Client: The target is an ester cyclase from Actinomycetota: MNSKGCFTAPSRTPERNSRPPHPLMAVASPKPNASNAEWVRWAFEMLNRHDVSALRPFWSDETVERFPDRTCRGPDEIAQYFEDAFAAMPDFHMEVLAIAEQGEDVLVHWRLTGTHDGPLLGIEPTHKSLAIDGMDHFVVRDGKVVSNFVVFDQMQYARQLA

The starting nanobody is: EVQLVESGGGLVKPGGSLRLSCAASGFTLDPYPMAWFRQAPGKEREFVSAILLLGLTEYADSVKGRFTISRDNAKNSLYLQMNSLRAEDTAVYYCARGGAFRRHSDPDSYDYWGQGTLVTVSS

A model of the two together, with the target as the first chain:
Amino acid sequence: MNSKGCFTAPSRTPERNSRPPHPLMAVASPKPNASNAEWVRWAFEMLNRHDVSALRPFWSDETVERFPDRTCRGPDEIAQYFEDAFAAMPDFHMEVLAIAEQGEDVLVHWRLTGTHDGPLLGIEPTHKSLAIDGMDHFVVRDGKVVSNFVVFDQMQYARQLA
Amino acid sequence: EVQLVESGGGLVKPGGSLRLSCAASGFTLDPYPMAWFRQAPGKEREFVSAILLLGLTEYADSVKGRFTISRDNAKNSLYLQMNSLRAEDTAVYYCARGGAFRRHSDPDSYDYWGQGTLVTVSS
Repeated sequence: MNSKGCFTAPSRTPERNSRPPHPLMAVASPKPNASNAEWVRWAFEMLNRHDVSALRPFWSDETVERFPDRTCRGPDEIAQYFEDAFAAMPDFHMEVLAIAEQGEDVLVHWRLTGTHDGPLLGIEPTHKSLAIDGMDHFVVRDGKVVSNFVVFDQMQYARQLA
Repeated sequence: EVQLVESGGGLVKPGGSLRLSCAASGFTLDPYPMAWFRQAPGKEREFVSAILLLGLTEYADSVKGRFTISRDNAKNSLYLQMNSLRAEDTAVYYCARGGAFRRHSDPDSYDYWGQGTLVTVSS
């Protein structure tokens, strides 16, 4: 095994339910020996497809995601957080601008874009376009996300909704 | 660590006034939705008021015109001025901080809660 902390492919790759799962609509996961950064880049691709179910095998019950507004623990809370984000911004898209890996640590500079079409910080939809820069610090161990610390200035929303 | 500590509850006669305070630590109030909820004995927790991004305020119909929510960012504190109090305002009042993608009046939209302060309105 590569000792640099690369993901091993999970034995439980998510499987779409039978009707109508179509192999051509599936997005292939990285190879088993892919780096943690390659797996994290793939995870952002799944978020951009709004396919949170594809990410669940990489979250254990002990996984902690610290978003600026709250801490989510385990797959159900993390998944719901993203489902709420997709409802707030149905065109939610996260562009990876830079990614770096050292050991178990993966750092991502991203840009979120979306349209304010659902509740955001309690504010009803304004239909304005949003662009938010931020950073993630993932710790990845044994093919699982141990933690992710998400940092961005939420006042970017205020300036763009004003 | 996020903490919310309410104070200012007490016994007051109908028609009286009371001011509740909520001291926040571990975060700054902007840009978070900040709210007051209350729970009377035997009832579910209900929305009272919220102050949102850009200073927007919301009130439950039952308190509109009598209660005023405000915040003081320099003191990192949230306030609820309660005037013209009625017996039905008797409840434990809670301060809460909300999240990014949820509605302001739903208690499930709030992830951080104070321990509450009791307000009793009686003769």

Consultant: All structures and effects on binding here are computed predictions, not measurements.

Client: Numbering sequentially along each chain, the first step is Arg103Ile in the binder's CDR3. What happens?

Consultant: Computed binding goes down sharply. Arg103 rests against the target's Pro119 and forms a salt bridge with its Glu124. With isoleucine, the binder cannot be placed reliably. A short, branched side chain probably lacks the reach and charge that suit this loop.

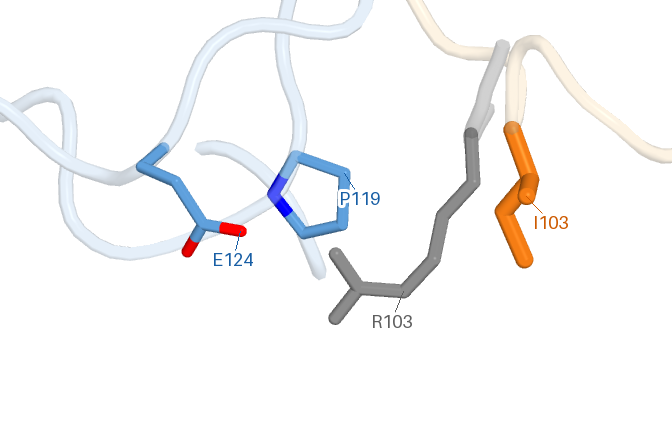
Arg103Ile, with the old side chain in gray, the new one in orange, and target residues Pro119 and Glu124 in blue. In every panel, a dashed line is a polar contact in that particular model; the discussion ignores those that don't recur across predictions.

Client: What about Pro33Ile in CDR1?

Consultant: It sends computed binding far down. Pro33 lies against the target's Leu121, while the variant has no dependable pose. Isoleucine is also nonpolar, so proline's compact shape or its restraint on the backbone may be what matters.

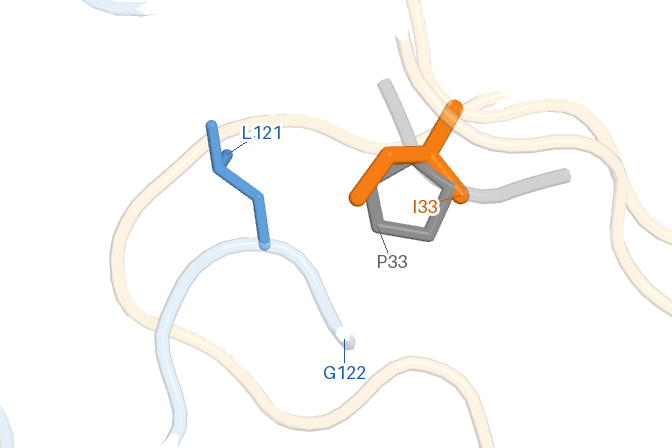
Pro33Ile beside target residues Leu121 and Gly122.

Client: And Arg97Glu in CDR3?

Consultant: Computed binding drops steeply. Arg97 donates a hydrogen bond to the backbone of the target's Asp69. The variant's placement is uncertain, but glutamate cannot donate that bond and would bring negative charge toward an acidic residue.

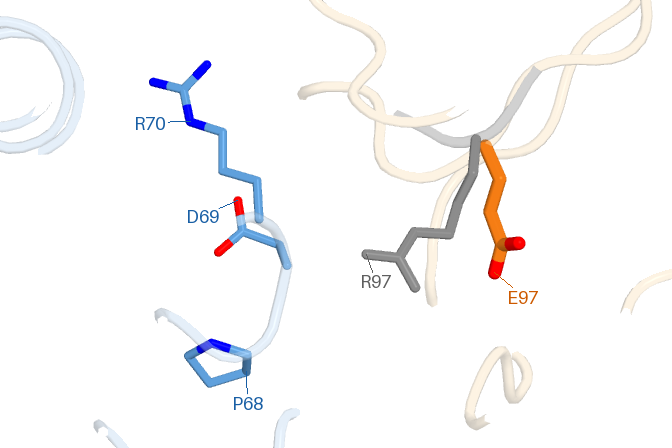
Arg97Glu laid onto the earlier design's pose, with target residues Pro68, Asp69 and Arg70.

Client: How does Pro31Leu in CDR1 fare?

Consultant: Computed binding goes down. Pro31 touches the target's Leu121, Gln154 and Met155, and leucine keeps only Met155. Contacts shift elsewhere too, including a new backbone hydrogen bond between binder Arg102 and target Gly122, but the gains apparently do not compensate.

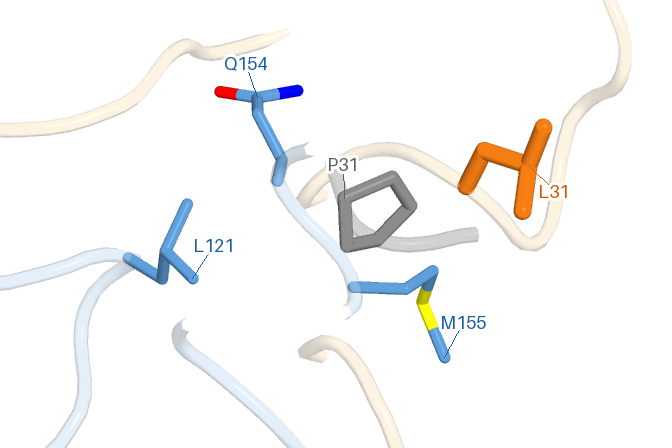
Pro31Leu with target residues Leu121, Gln154 and Met155.

Client: And Pro31Ile at the same position?

Consultant: Again computed binding falls, this time without a trustworthy pose. Both substitutions suggest that proline fits between the target's loop and helix better than a bulkier hydrophobic residue does.

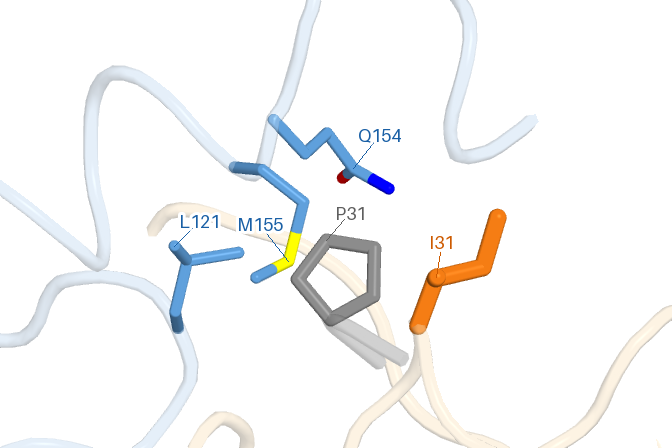
Pro31Ile with target residues Leu121, Gln154 and Met155.

Client: What does His104Ala in CDR3 do?

Consultant: Computed binding goes up, and this variant becomes the current lead. Histidine and alanine both merely graze the target's Gly122, so local contacts do not explain it. In CDR2, Leu54 gains contact with target Ala158 and Leu161, while Leu53 loses target Leu121. The smaller residue may let the binder settle differently.

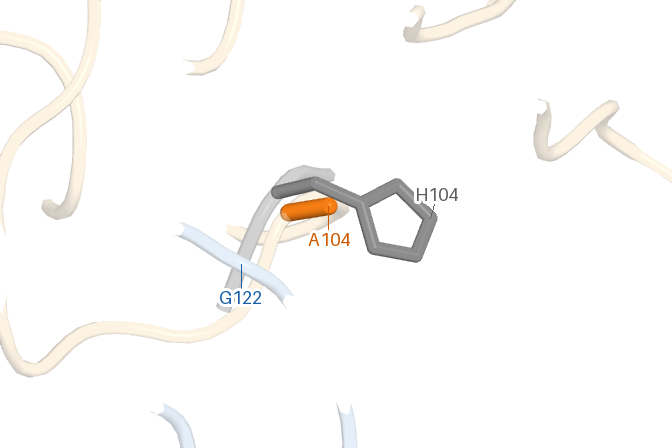
His104Ala near target residue Gly122.

Client: With Ala104 carried forward, what about Asp30Ser in CDR1?

Consultant: Computed binding is essentially unchanged, so the current lead keeps Asp30. Either residue only brushes the target's Met155, suggesting that the charge here contributes little.

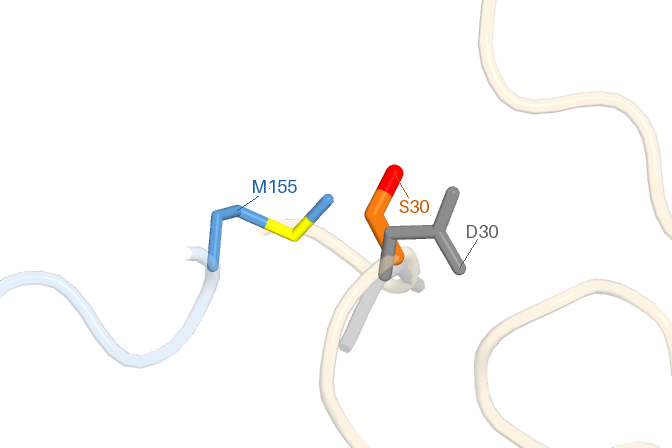
Asp30Ser near target residue Met155.

Client: The next step is Asp111Glu in CDR3.

Consultant: That brings computed binding down a long way. Asp111 makes a salt bridge with the target's Arg70, and the variant has no reliable placement. Glutamate keeps the charge and adds a methylene group, so negative charge alone is evidently not enough. The contacts do not explain so large a loss.

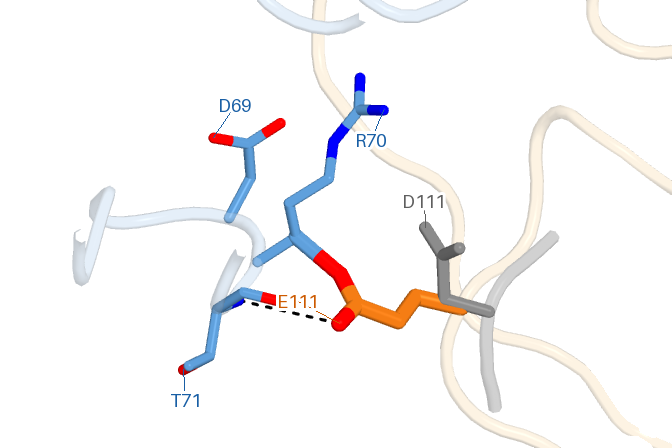
Asp111Glu with target residues Asp69, Arg70 and Thr71.

Client: What happens with Leu56Ser in CDR2?

Consultant: Computed binding falls heavily. In the current lead, Leu56 sits against the target's Ile123. The serine variant's pose is unresolved, but a small polar side chain would probably leave that hydrophobic surface poorly covered.

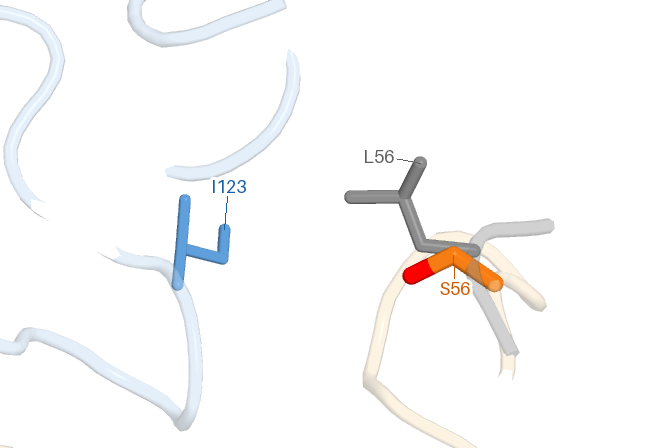
Leu56Ser beside target residue Ile123.

Client: And Arg102Pro in CDR3?

Consultant: There is a large drop in computed binding. Although close to the target's positive Arg70, Arg102 forms a salt bridge with target Asp84 and a backbone hydrogen bond with target Gly122. Proline has neither the charge nor a backbone NH, and it could bend the loop. Without a credible pose, these causes cannot be separated.

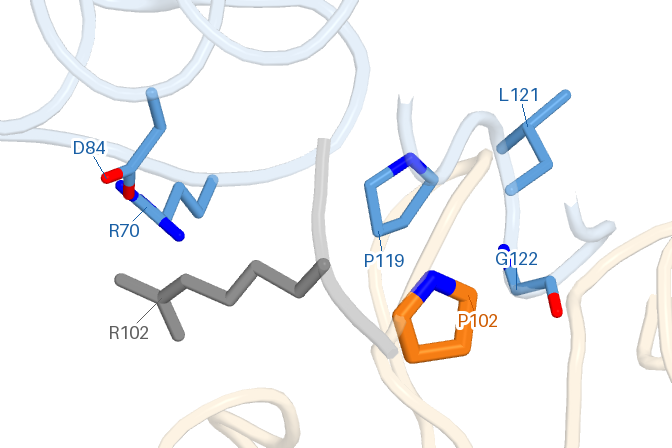
Arg102Pro laid onto the earlier design's pose, with target residues including Arg70, Asp84 and Gly122.

Client: How about Ala100Phe, also in CDR3?

Consultant: Computed binding goes down. Ala100 uses its backbone to hydrogen-bond with the target's Asp69 and Leu121. Phenylalanine keeps those bonds and adds packing against target Pro68, Asp69, Leu121, Phe152, Gln154 and Tyr157. However, binder Leu53 loses target Met155, and binder Leu54 loses target Ala158 and Leu161. The ring may gain its contacts at the price of nudging CDR2 off the helix.

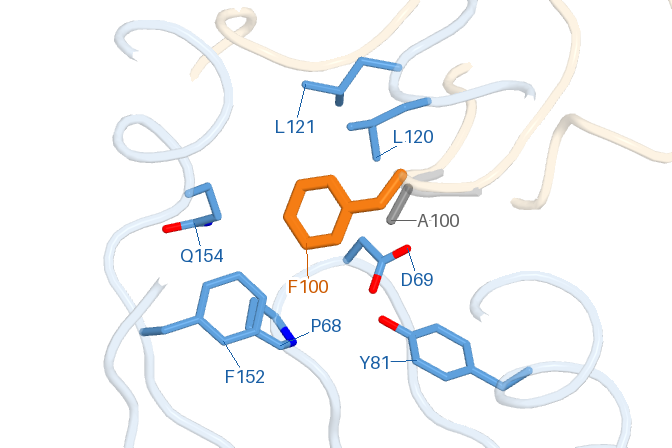
Ala100Phe among target residues including Pro68, Asp69, Leu121, Phe152 and Gln154.

Client: What comes of Ser109Gly in CDR3?

Consultant: Computed binding rises, so Gly109 joins Ala104 in the current lead. Neither serine nor glycine keeps a consistent contact with the target, which leaves the gain unexplained. Glycine might allow a more suitable loop shape, but that is conjecture.

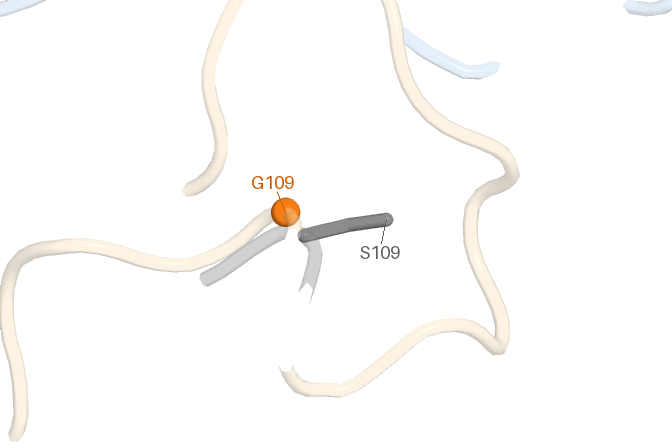
Ser109Gly, with no target residue close enough to be drawn.

Client: And Leu52Gly in CDR2?

Consultant: This takes computed binding far down. Leu52 nestles against the target's Gly122 and Ile123, whereas the variant cannot be positioned with confidence. Removing the side chain probably costs that packing and may loosen CDR2.

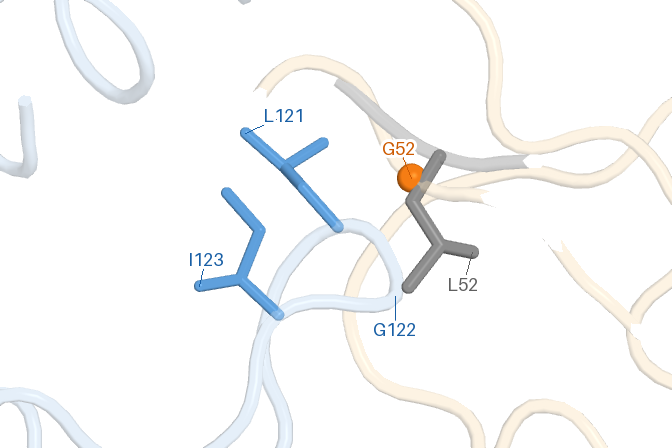
Leu52Gly with target residues Leu121, Gly122 and Ile123.

Client: What about Asp111Arg in CDR3?

Consultant: Computed binding goes up, and the current lead takes on Arg111. Aspartate both touches the target's Arg70 and forms a salt bridge with it. Arginine still lies against Arg70, now with like charges close together, and binder Pro31 loses its contact with target Leu121. These changes do not readily explain a gain. Arginines can stack their flat charged groups, which glutamate cannot mimic, but that is only a possibility here. The glutamate variant also lacks Gly109, so the comparison is imperfect.

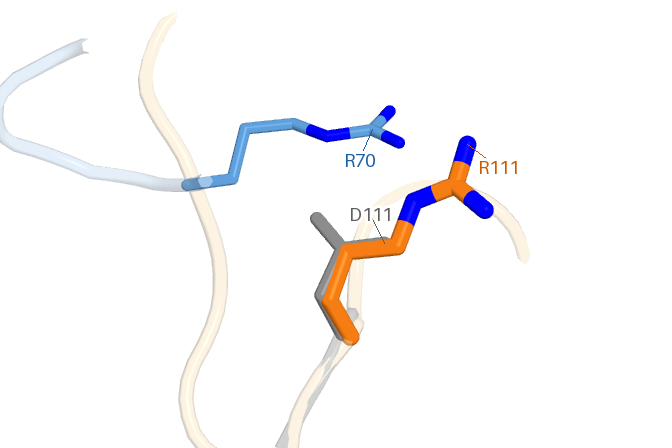
Asp111Arg beside target residue Arg70.

Client: How does Tyr32Lys in CDR1 turn out?

Consultant: Computed binding goes down markedly. Tyr32 leans on the target's Asp69 and hydrogen-bonds to its Gln154 and the backbone of its Pro68. Lysine yields no convincing pose. Its charge might seem to suit Asp69, but a flexible chain probably cannot replace a rigid ring holding a hydroxyl in place.

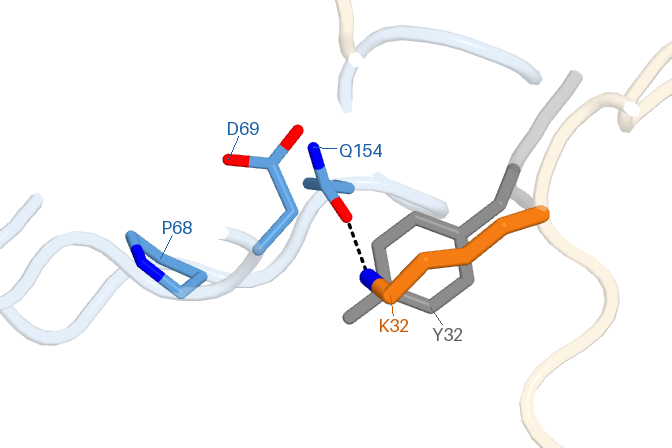
Tyr32Lys with target residues Pro68, Asp69 and Gln154.

Client: Which design ranks highest overall?

Consultant: The one carrying His104Ala, Ser109Gly and Asp111Arg. Its computed binding is far above that of the start, and its interface is predicted with confidence.

Its sequence is: EVQLVESGGGLVKPGGSLRLSCAASGFTLDPYPMAWFRQAPGKEREFVSAILLLGLTEYADSVKGRFTISRDNAKNSLYLQMNSLRAEDTAVYYCARGGAFRRASDPDGYRYWGQGTLVTVSS

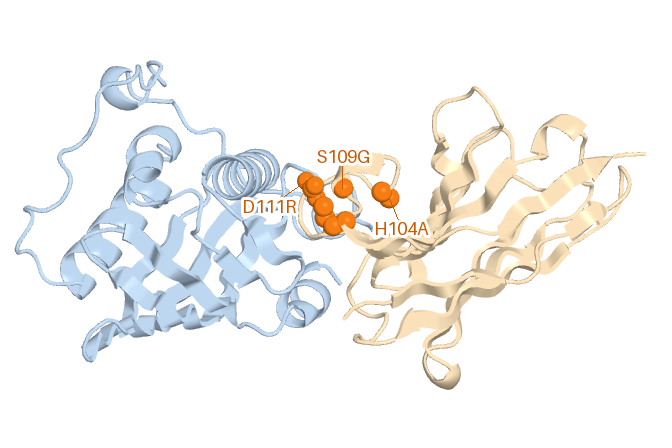
The whole final complex, with the target in pale blue, the binder in pale orange, and side chains that differ from the start as orange spheres.

Client: So what does this target want from a binder?

Consultant: The predictions favor nonpolar cover over the target's loop from Leu121 to Ile123 and its helix around Met155 and Ala158. The binder supplies this through compact prolines at 31 and 33 and leucines at 52 and 56. Its Leu53 and Leu54 also make contact, and its Phe101 fills a patch that includes target Tyr81, Met89 and Leu120, though no step tests these three.

For polar contacts, they favor the binder's Tyr32 and Arg97 along target Pro68 and Asp69, its Arg102 at target Asp84, and its Arg103 by target Pro119. They also prefer small residues at binder positions 100, 104 and 109, and arginine at 111 despite the target's nearby positive charge.

They argue against shrinking Leu52 or Leu56, replacing the CDR1 prolines with bulkier residues, and giving up Tyr32 or the arginines at 97, 102 and 103. Glutamate at 111 and an aromatic ring at 100 are disfavored too: neither a matching charge nor extra local contact guarantees better predicted binding.